Client: A phenylalanine, set among acidic residues on a target helix, is the landmark of this site. The target is a hemerythrin-like domain-containing protein from Geodermatophilaceae, and the design is a 70-residue minibinder.

Target sequence: MCDHCGCRTLTPVARLMAEHDRLRELSGQIRQSLAGADEVTARRLFDDLLVVLGPHVQEEEGALFPVLRGQAELTEHVDLLAGEHAELYDAVDDLPEPPTPSAQGHSGQGHSGQGHSGQAHSGAWRDGVLAILHELDEHMFKEDFGLFPAAIALLDGDDWDAMERAEQATGGPVGEPAGTAPA

Starting binder: NLYDFDTPEDQAHFERLIAIQKDWYAIKGLPFTEQNRKFWAAVLKKLVKDGIDLKPAVDWFQVLLDEMKQ

Folding the sequences together gives this model.
Amino acid sequence: MCDHCGCRTLTPVARLMAEHDRLRELSGQIRQSLAGADEVTARRLFDDLLVVLGPHVQEEEGALFPVLRGQAELTEHVDLLAGEHAELYDAVDDLPEPPTPSAQGHSGQGHSGQGHSGQAHSGAWRDGVLAILHELDEHMFKEDFGLFPAAIALLDGDDWDAMERAEQATGGPVGEPAGTAPA
Amino acid sequence: NLYDFDTPEDQAHFERLIAIQKDWYAIKGLPFTEQNRKFWAAVLKKLVKDGIDLKPAVDWFQVLLDEMKQ
Repeated sequence: MCDHCGCRTLTPVARLMAEHDRLRELSGQIRQSLAGADEVTARRLFDDLLVVLGPHVQEEEGALFPVLRGQAELTEHVDLLAGEHAELYDAVDDLPEPPTPSAQGHSGQGHSGQGHSGQAHSGAWRDGVLAILHELDEHMFKEDFGLFPAAIALLDGDDWDAMERAEQATGGPVGEPAGTAPA
Repeated sequence: NLYDFDTPEDQAHFERLIAIQKDWYAIKGLPFTEQNRKFWAAVLKKLVKDGIDLKPAVDWFQVLLDEMKQ
């Protein structure tokens, strides 16, 4: 492992960036399923994405961001990114319910000027999900190309040790790091 | 001033980092804002205050950004 590139001190960031890669992979699979009109698969994959996203955001907000806020120069940017997490979850909460069996029957039949009665369920979930995936991609870009490189440059070994302690203090990942020293 | 560095060398490194960042934001189709410029000025000023040379730090940013481009 090369100390010049900071590989030893980058383990938490490397994990977070790998989780970004997983989120991008799931995002691509969701988009493919929607393009193929396979909403059942898209909904399952979106649930899988949220299962990855939840612990990922918890690690950022519970461990990384508190350490970064110890650097006065980073605090404003960290707060902006944390606000984006809240906006993403608000958008998830605002997603319409899945289409019901009755939603299919009437949207195309009827009334040229009054096609609104079923259209809110047709495609509304898909459009909401696509907007969420777009915002998530932009958010991850700002972390991968902004915050994380800045953290690598500014934080030293003591700061990374403090991050590890914060992970443990926030209840830590349940059963995840077998190598957590204070076991 | 917030955007002024004490040496011409450090000033050039800041300007180089900003140019790199502007290119990445343009590729992504996102605006590079005054907030982004303030952030990087603050980061580099902290590095200088801590006695860290800006040249290898900005070179490292370039490497990381190039790798993420792939």

Consultant: That residue is the target's F141, which meets binder residues W24, Y25, K28 and L30. Nearby, the binder's second helix lies against target residues including H77, A150 and L154. Every structure and binding outcome here comes from computation, with no measurement behind it.

Client: Each mutant is compared with the parent sequence, meaning the best binder so far. What about Y to R at position 25 with K to E at position 38?

Consultant: Y25, in helix 1, rests on target F141, while K38, in helix 2, has no stable partner. The pair is strongly disfavored by the calculation, and no reliable binding mode emerges. Losing the aromatic contact may matter, but neither mutation can be blamed alone.

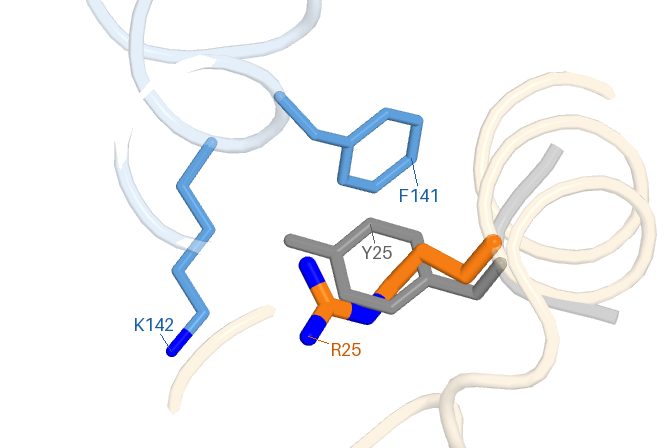
Y to R at position 25, overlaid on the parent's pose, with the old side chain gray, the new one orange and target F141 and K142 blue. Here and below, any dashes link polar atoms that lie close in one sampled model; the text counts only contacts that most of the models share.

Client: And L to V at position 47?

Consultant: This helix 2 leucine touches target A153 and L154. The predicted effect is negative. Valine keeps only A153, probably because it is too short to span this hydrophobic patch.

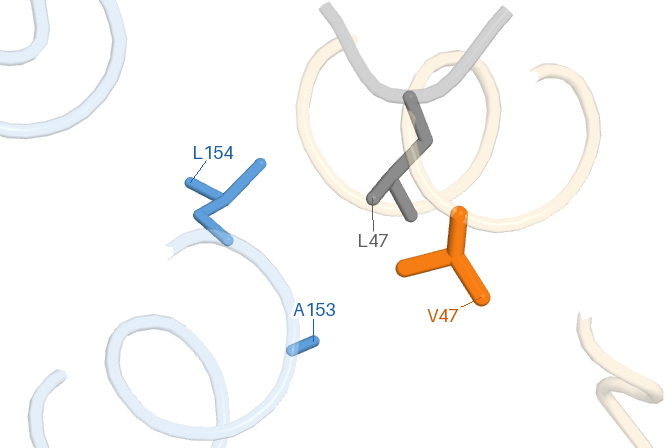
L to V at position 47, beside target A153 and L154.

Client: What does Q to Y at position 21 do?

Consultant: From helix 1, Q21 hydrogen-bonds to the backbone of target F145. Tyrosine is computed to be very unfavorable, leaving the binder's placement uncertain. Its rigid ring presumably cannot put a donor where glutamine's amide sits.

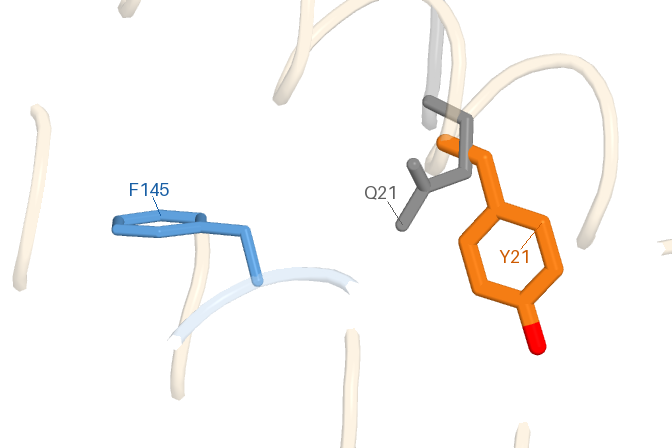
Q to Y at position 21, overlaid on the parent's pose near target F145.

Client: How about K to E at position 46?

Consultant: K46, in helix 2, lies against target E73 and L154. The predicted effect is strongly negative, with no dependable pose. A negative charge beside E73 is likely to be repelled.

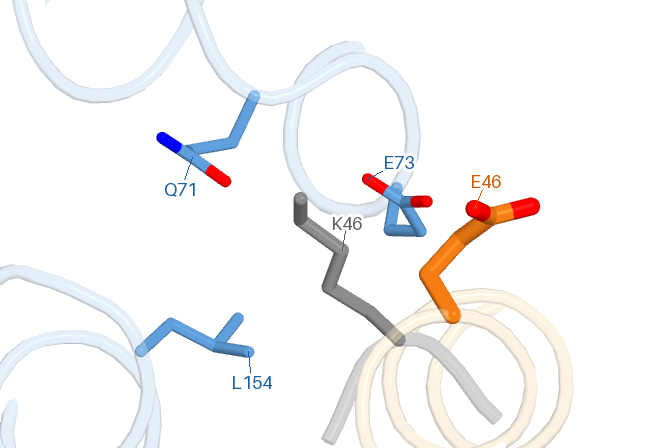
K to E at position 46, overlaid on the parent's pose near target Q71, E73 and L154.

Client: Take L to E at position 30.

Consultant: L30, in the loop after helix 1, contacts target E138 and F141. Glutamate is heavily disfavored by the calculation, and the complex becomes uncertain. It plausibly gives up nonpolar packing while bringing like charges together.

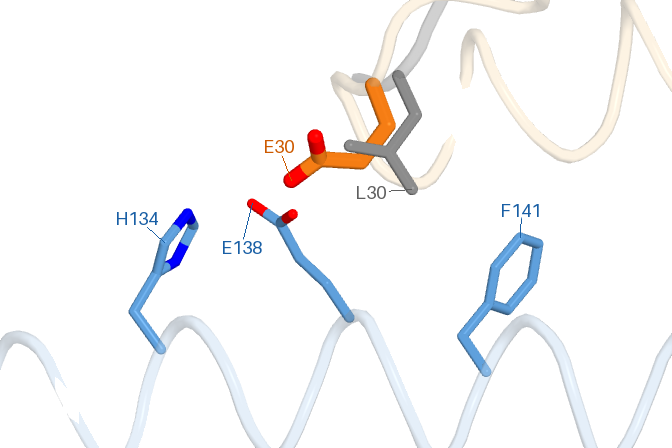
L to E at position 30, with target H134, E138 and F141.

Client: And L to M at position 30?

Consultant: The same leucine, on target E138 and F141, is replaced. The predicted effect is positive, and M30 joins the parent sequence. Methionine keeps those partners and adds target K142, probably through its longer, more flexible reach.

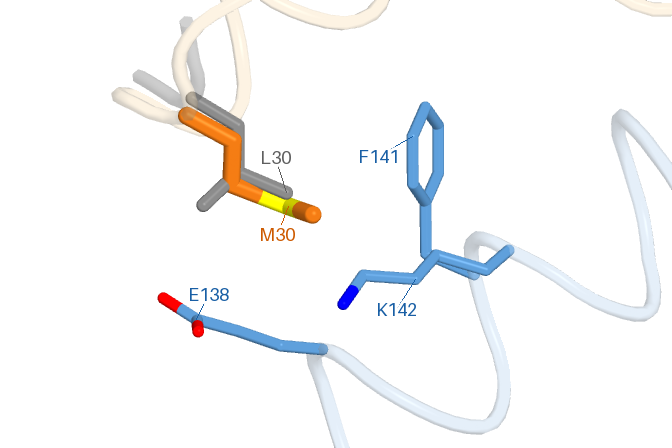
L to M at position 30, with target E138, F141 and K142.

Client: What happens with F to Q at position 39?

Consultant: F39, in helix 2, nestles among target L74, H77, G146, L147 and A150. The mutant is computed to be highly unfavorable and has no trustworthy placement. A polar amide seems a poor substitute for a ring in this largely nonpolar pocket.

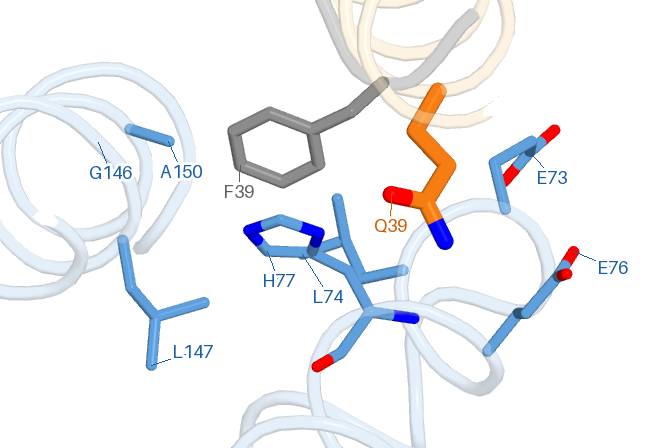
F to Q at position 39, overlaid on the parent's pose among target L74, H77, G146, L147 and A150.

Client: Consider Q to F at position 35.

Consultant: Q35, in helix 2, meets target E76 and L80. Phenylalanine is favored by the calculation and is carried forward. It retains both and adds target H77, suggesting that a flat, nonpolar face covers this surface better. Elsewhere, binder K46 picks up target E73, while binder F39 loses target L147.

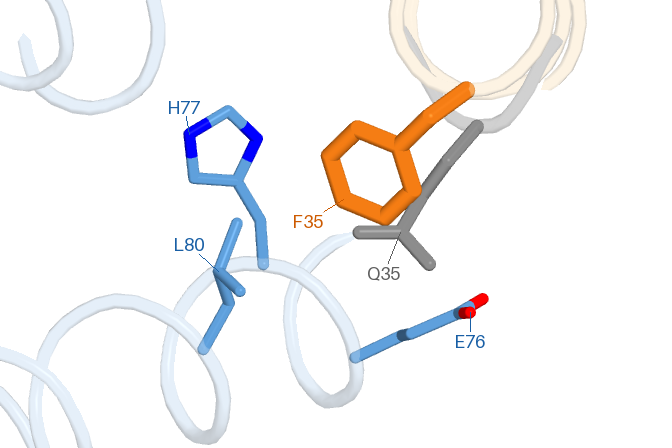
Q to F at position 35, against target E76, H77 and L80.

Client: What about V to L at position 43?

Consultant: V43, also in helix 2, sits on target A150 and L154. The predicted effect is large and negative. Leucine holds those contacts, but binder W40 loses target A150 and binder A42 loses target E73. The extra bulk may wedge the helix away.

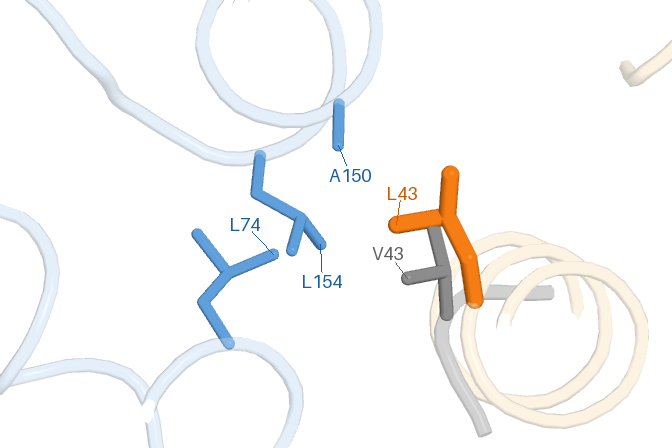
V to L at position 43, with target L74, A150 and L154.

Client: How does K to N at position 28 fare?

Consultant: In this parent, K28 of helix 1 leans on target F141. Asparagine is strongly disfavored by the calculation. It still touches F141, though binder M30 loses target K142. Those contacts hardly explain so large a drop. Charge may matter, since K28 forms a salt bridge with target D137 in the starting design.

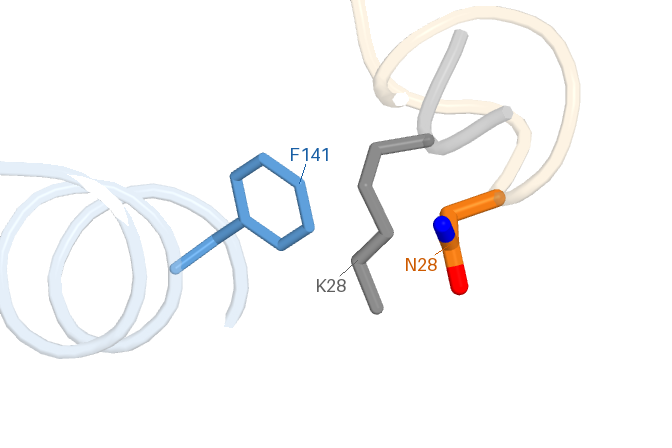
K to N at position 28, beside target F141.

Client: And Y to E at position 25?

Consultant: Here the tyrosine on target F141 changes alone, and the result is computed to be very unfavorable. Glutamate makes no lasting contact, and the binder shifts: among other changes, its F35 leaves target E76 for L81 and K142. The tyrosine ring apparently helps hold the binder in register.

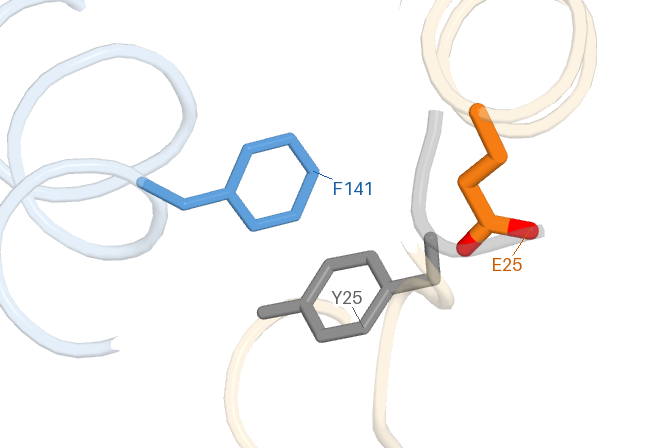
Y to E at position 25, near target F141.

Client: What does K to E at position 46 do in the current parent sequence?

Consultant: The lysine still lies along target E73 and L154. Again the predicted effect is strongly negative, without a credible pose. Binder M30 and F35 evidently cannot offset the likely repulsion.

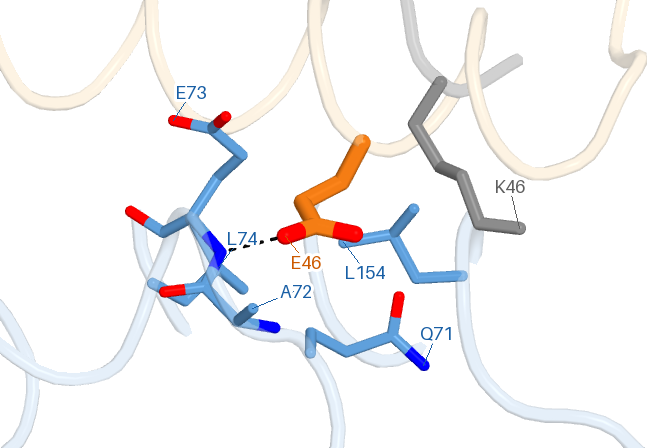
K to E at position 46, with target Q71, E73 and L154.

Client: Suppose K to I at position 38 comes with F to L at position 39.

Consultant: K38 has no consistent contact, while F39 touches target L74, H77, G146 and A150. Together the mutations are sharply disfavored by the calculation. I38 reaches target H77, which also gains backbone hydrogen bonds involving binder F35 and L39, but L39 misses target L74 and A150. An underfilled pocket would fit the glutamine result, although the two mutations are not separated.

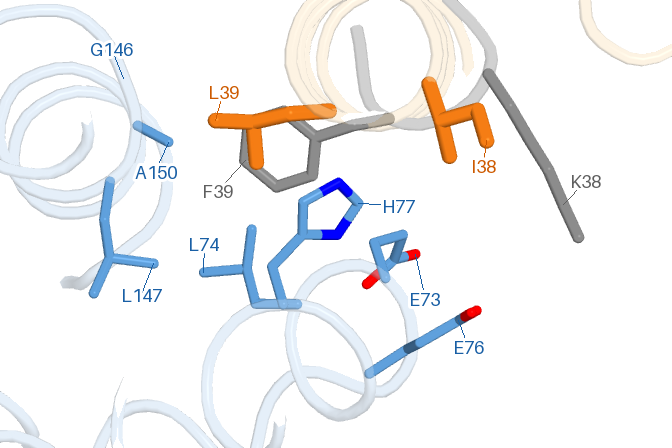
K to I at position 38 and F to L at position 39, with target L74, H77, G146 and A150.

Client: What about M to K at position 30?

Consultant: M30 covers target E138, F141 and K142. Lysine is computed to be highly unfavorable. It forms salt bridges with target D137 and E138 and keeps F141, but loses K142, while binder W24 comes off F141. Since either charge fares badly here, nonpolar packing seems to matter more than ion pairing.

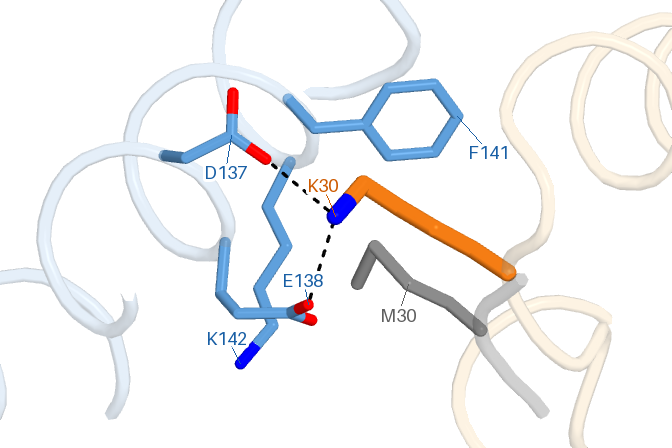
M to K at position 30, with target D137, E138, F141 and K142.

Client: And A to L at position 57?

Consultant: A57, in helix 3, has no regular contact with the target. The predicted effect is positive, so L57 enters the parent sequence. Leucine reaches target A153, perhaps filling space that alanine leaves empty, although binder F39 loses target G146.

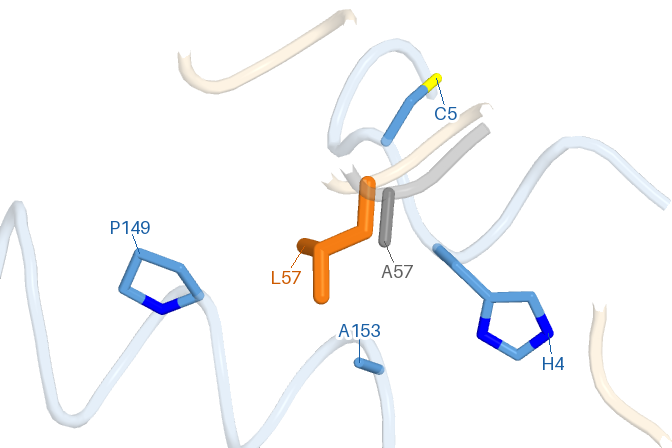
A to L at position 57, with target H4, C5, P149 and A153.

Client: How about V to T at position 43?

Consultant: The valine rests on target A150 and L154. Threonine is disfavored by the calculation. It keeps both contacts, and binder F39 regains target G146. With shape nearly unchanged, the likely cost is a hydroxyl in nonpolar surroundings.

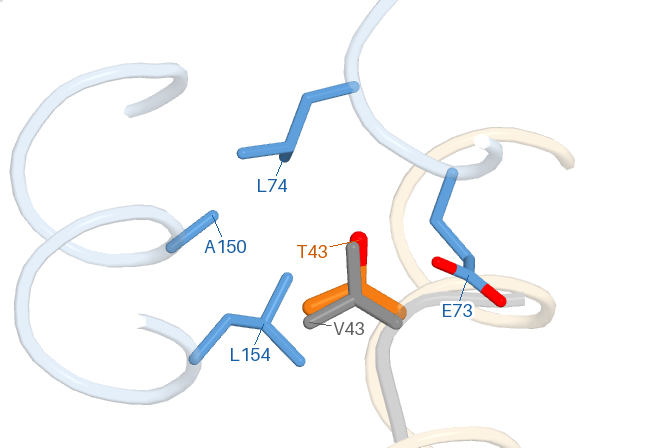
V to T at position 43, with target E73, L74, A150 and L154.

Client: What of W to M at position 24 with L to K at position 64?

Consultant: In this parent, W24 in helix 1 and L64 in helix 3 both touch target F145. The combination is computed to be favorable, and both are kept. M24 meets target F141 and F145, and K64 stays on F145. Binder W60 and F61 also gain F145 and binder F39 recovers target G146, while binder L57 leaves target A153. A slimmer residue at 24 may let the helices settle around F145, but either mutation could be responsible.

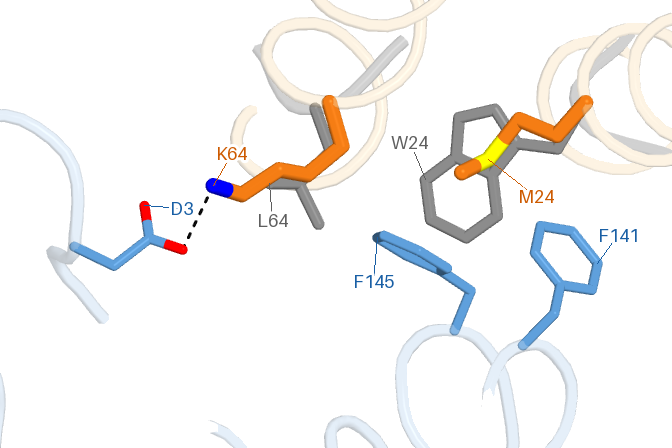
W to M at position 24 and L to K at position 64, with target D3, F141 and F145.

Client: And V to E at position 43 with I to V at position 52?

Consultant: V43 contacts target A150 and L154, while the loop residue I52 only grazes target A153. The predicted effect is strongly negative, and no convincing complex results. A buried charge at 43 is the likelier cause, though the change at 52 may contribute.

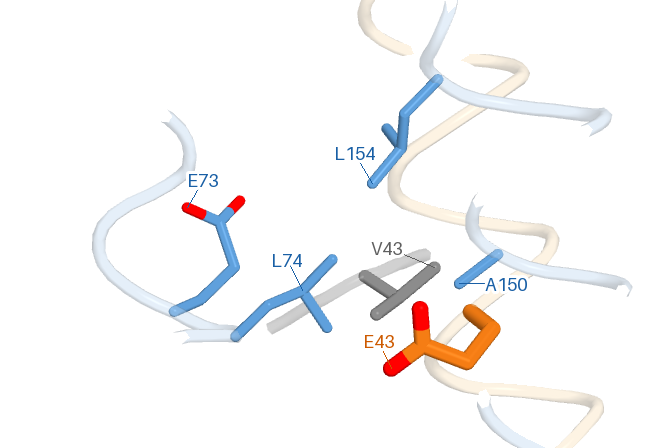
V to E at position 43, with target E73, L74, A150 and L154.

Client: Which design ranks highest overall?

Consultant: The one carrying M24, M30, F35, L57 and K64. It is strongly favored over the start by the calculation, and its interface is predicted with confidence.

Its sequence is: NLYDFDTPEDQAHFERLIAIQKDMYAIKGMPFTEFNRKFWAAVLKKLVKDGIDLKPLVDWFQVKLDEMKQ

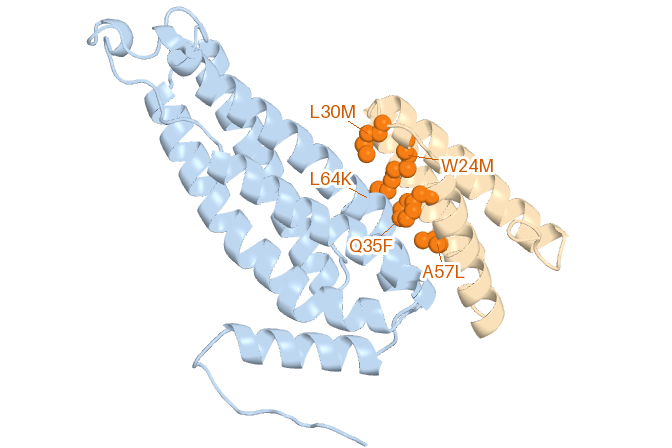
The whole final complex, with the target pale blue, the binder pale orange and side chains that differ from the start as orange spheres.

Client: So what does this target want from a binder?

Consultant: The predictions favor closely fitted, mostly nonpolar packing. Around target F141 and F145, that means tyrosine at binder position 25, methionine at 30, lysine at 28 near target D137, and glutamine at 21 for its backbone hydrogen bond. Methionine at 24 and lysine at 64 are supported only as a pair.

Along binder helix 2, they favor phenylalanines at 35 and 39 around target H77, a compact valine at 43 on target A150 and L154, lysine at 46 beside target E73, and leucine's reach at 47. Leucine is also preferred to alanine at 57, though its direct contact does not persist.

They argue against glutamate at binder positions 25, 30 and 46, lysine at 30, added bulk or polarity at 43, and giving up the ring at 39. Although the site is rich in acidic residues, new salt bridges alone do not ensure better predicted binding.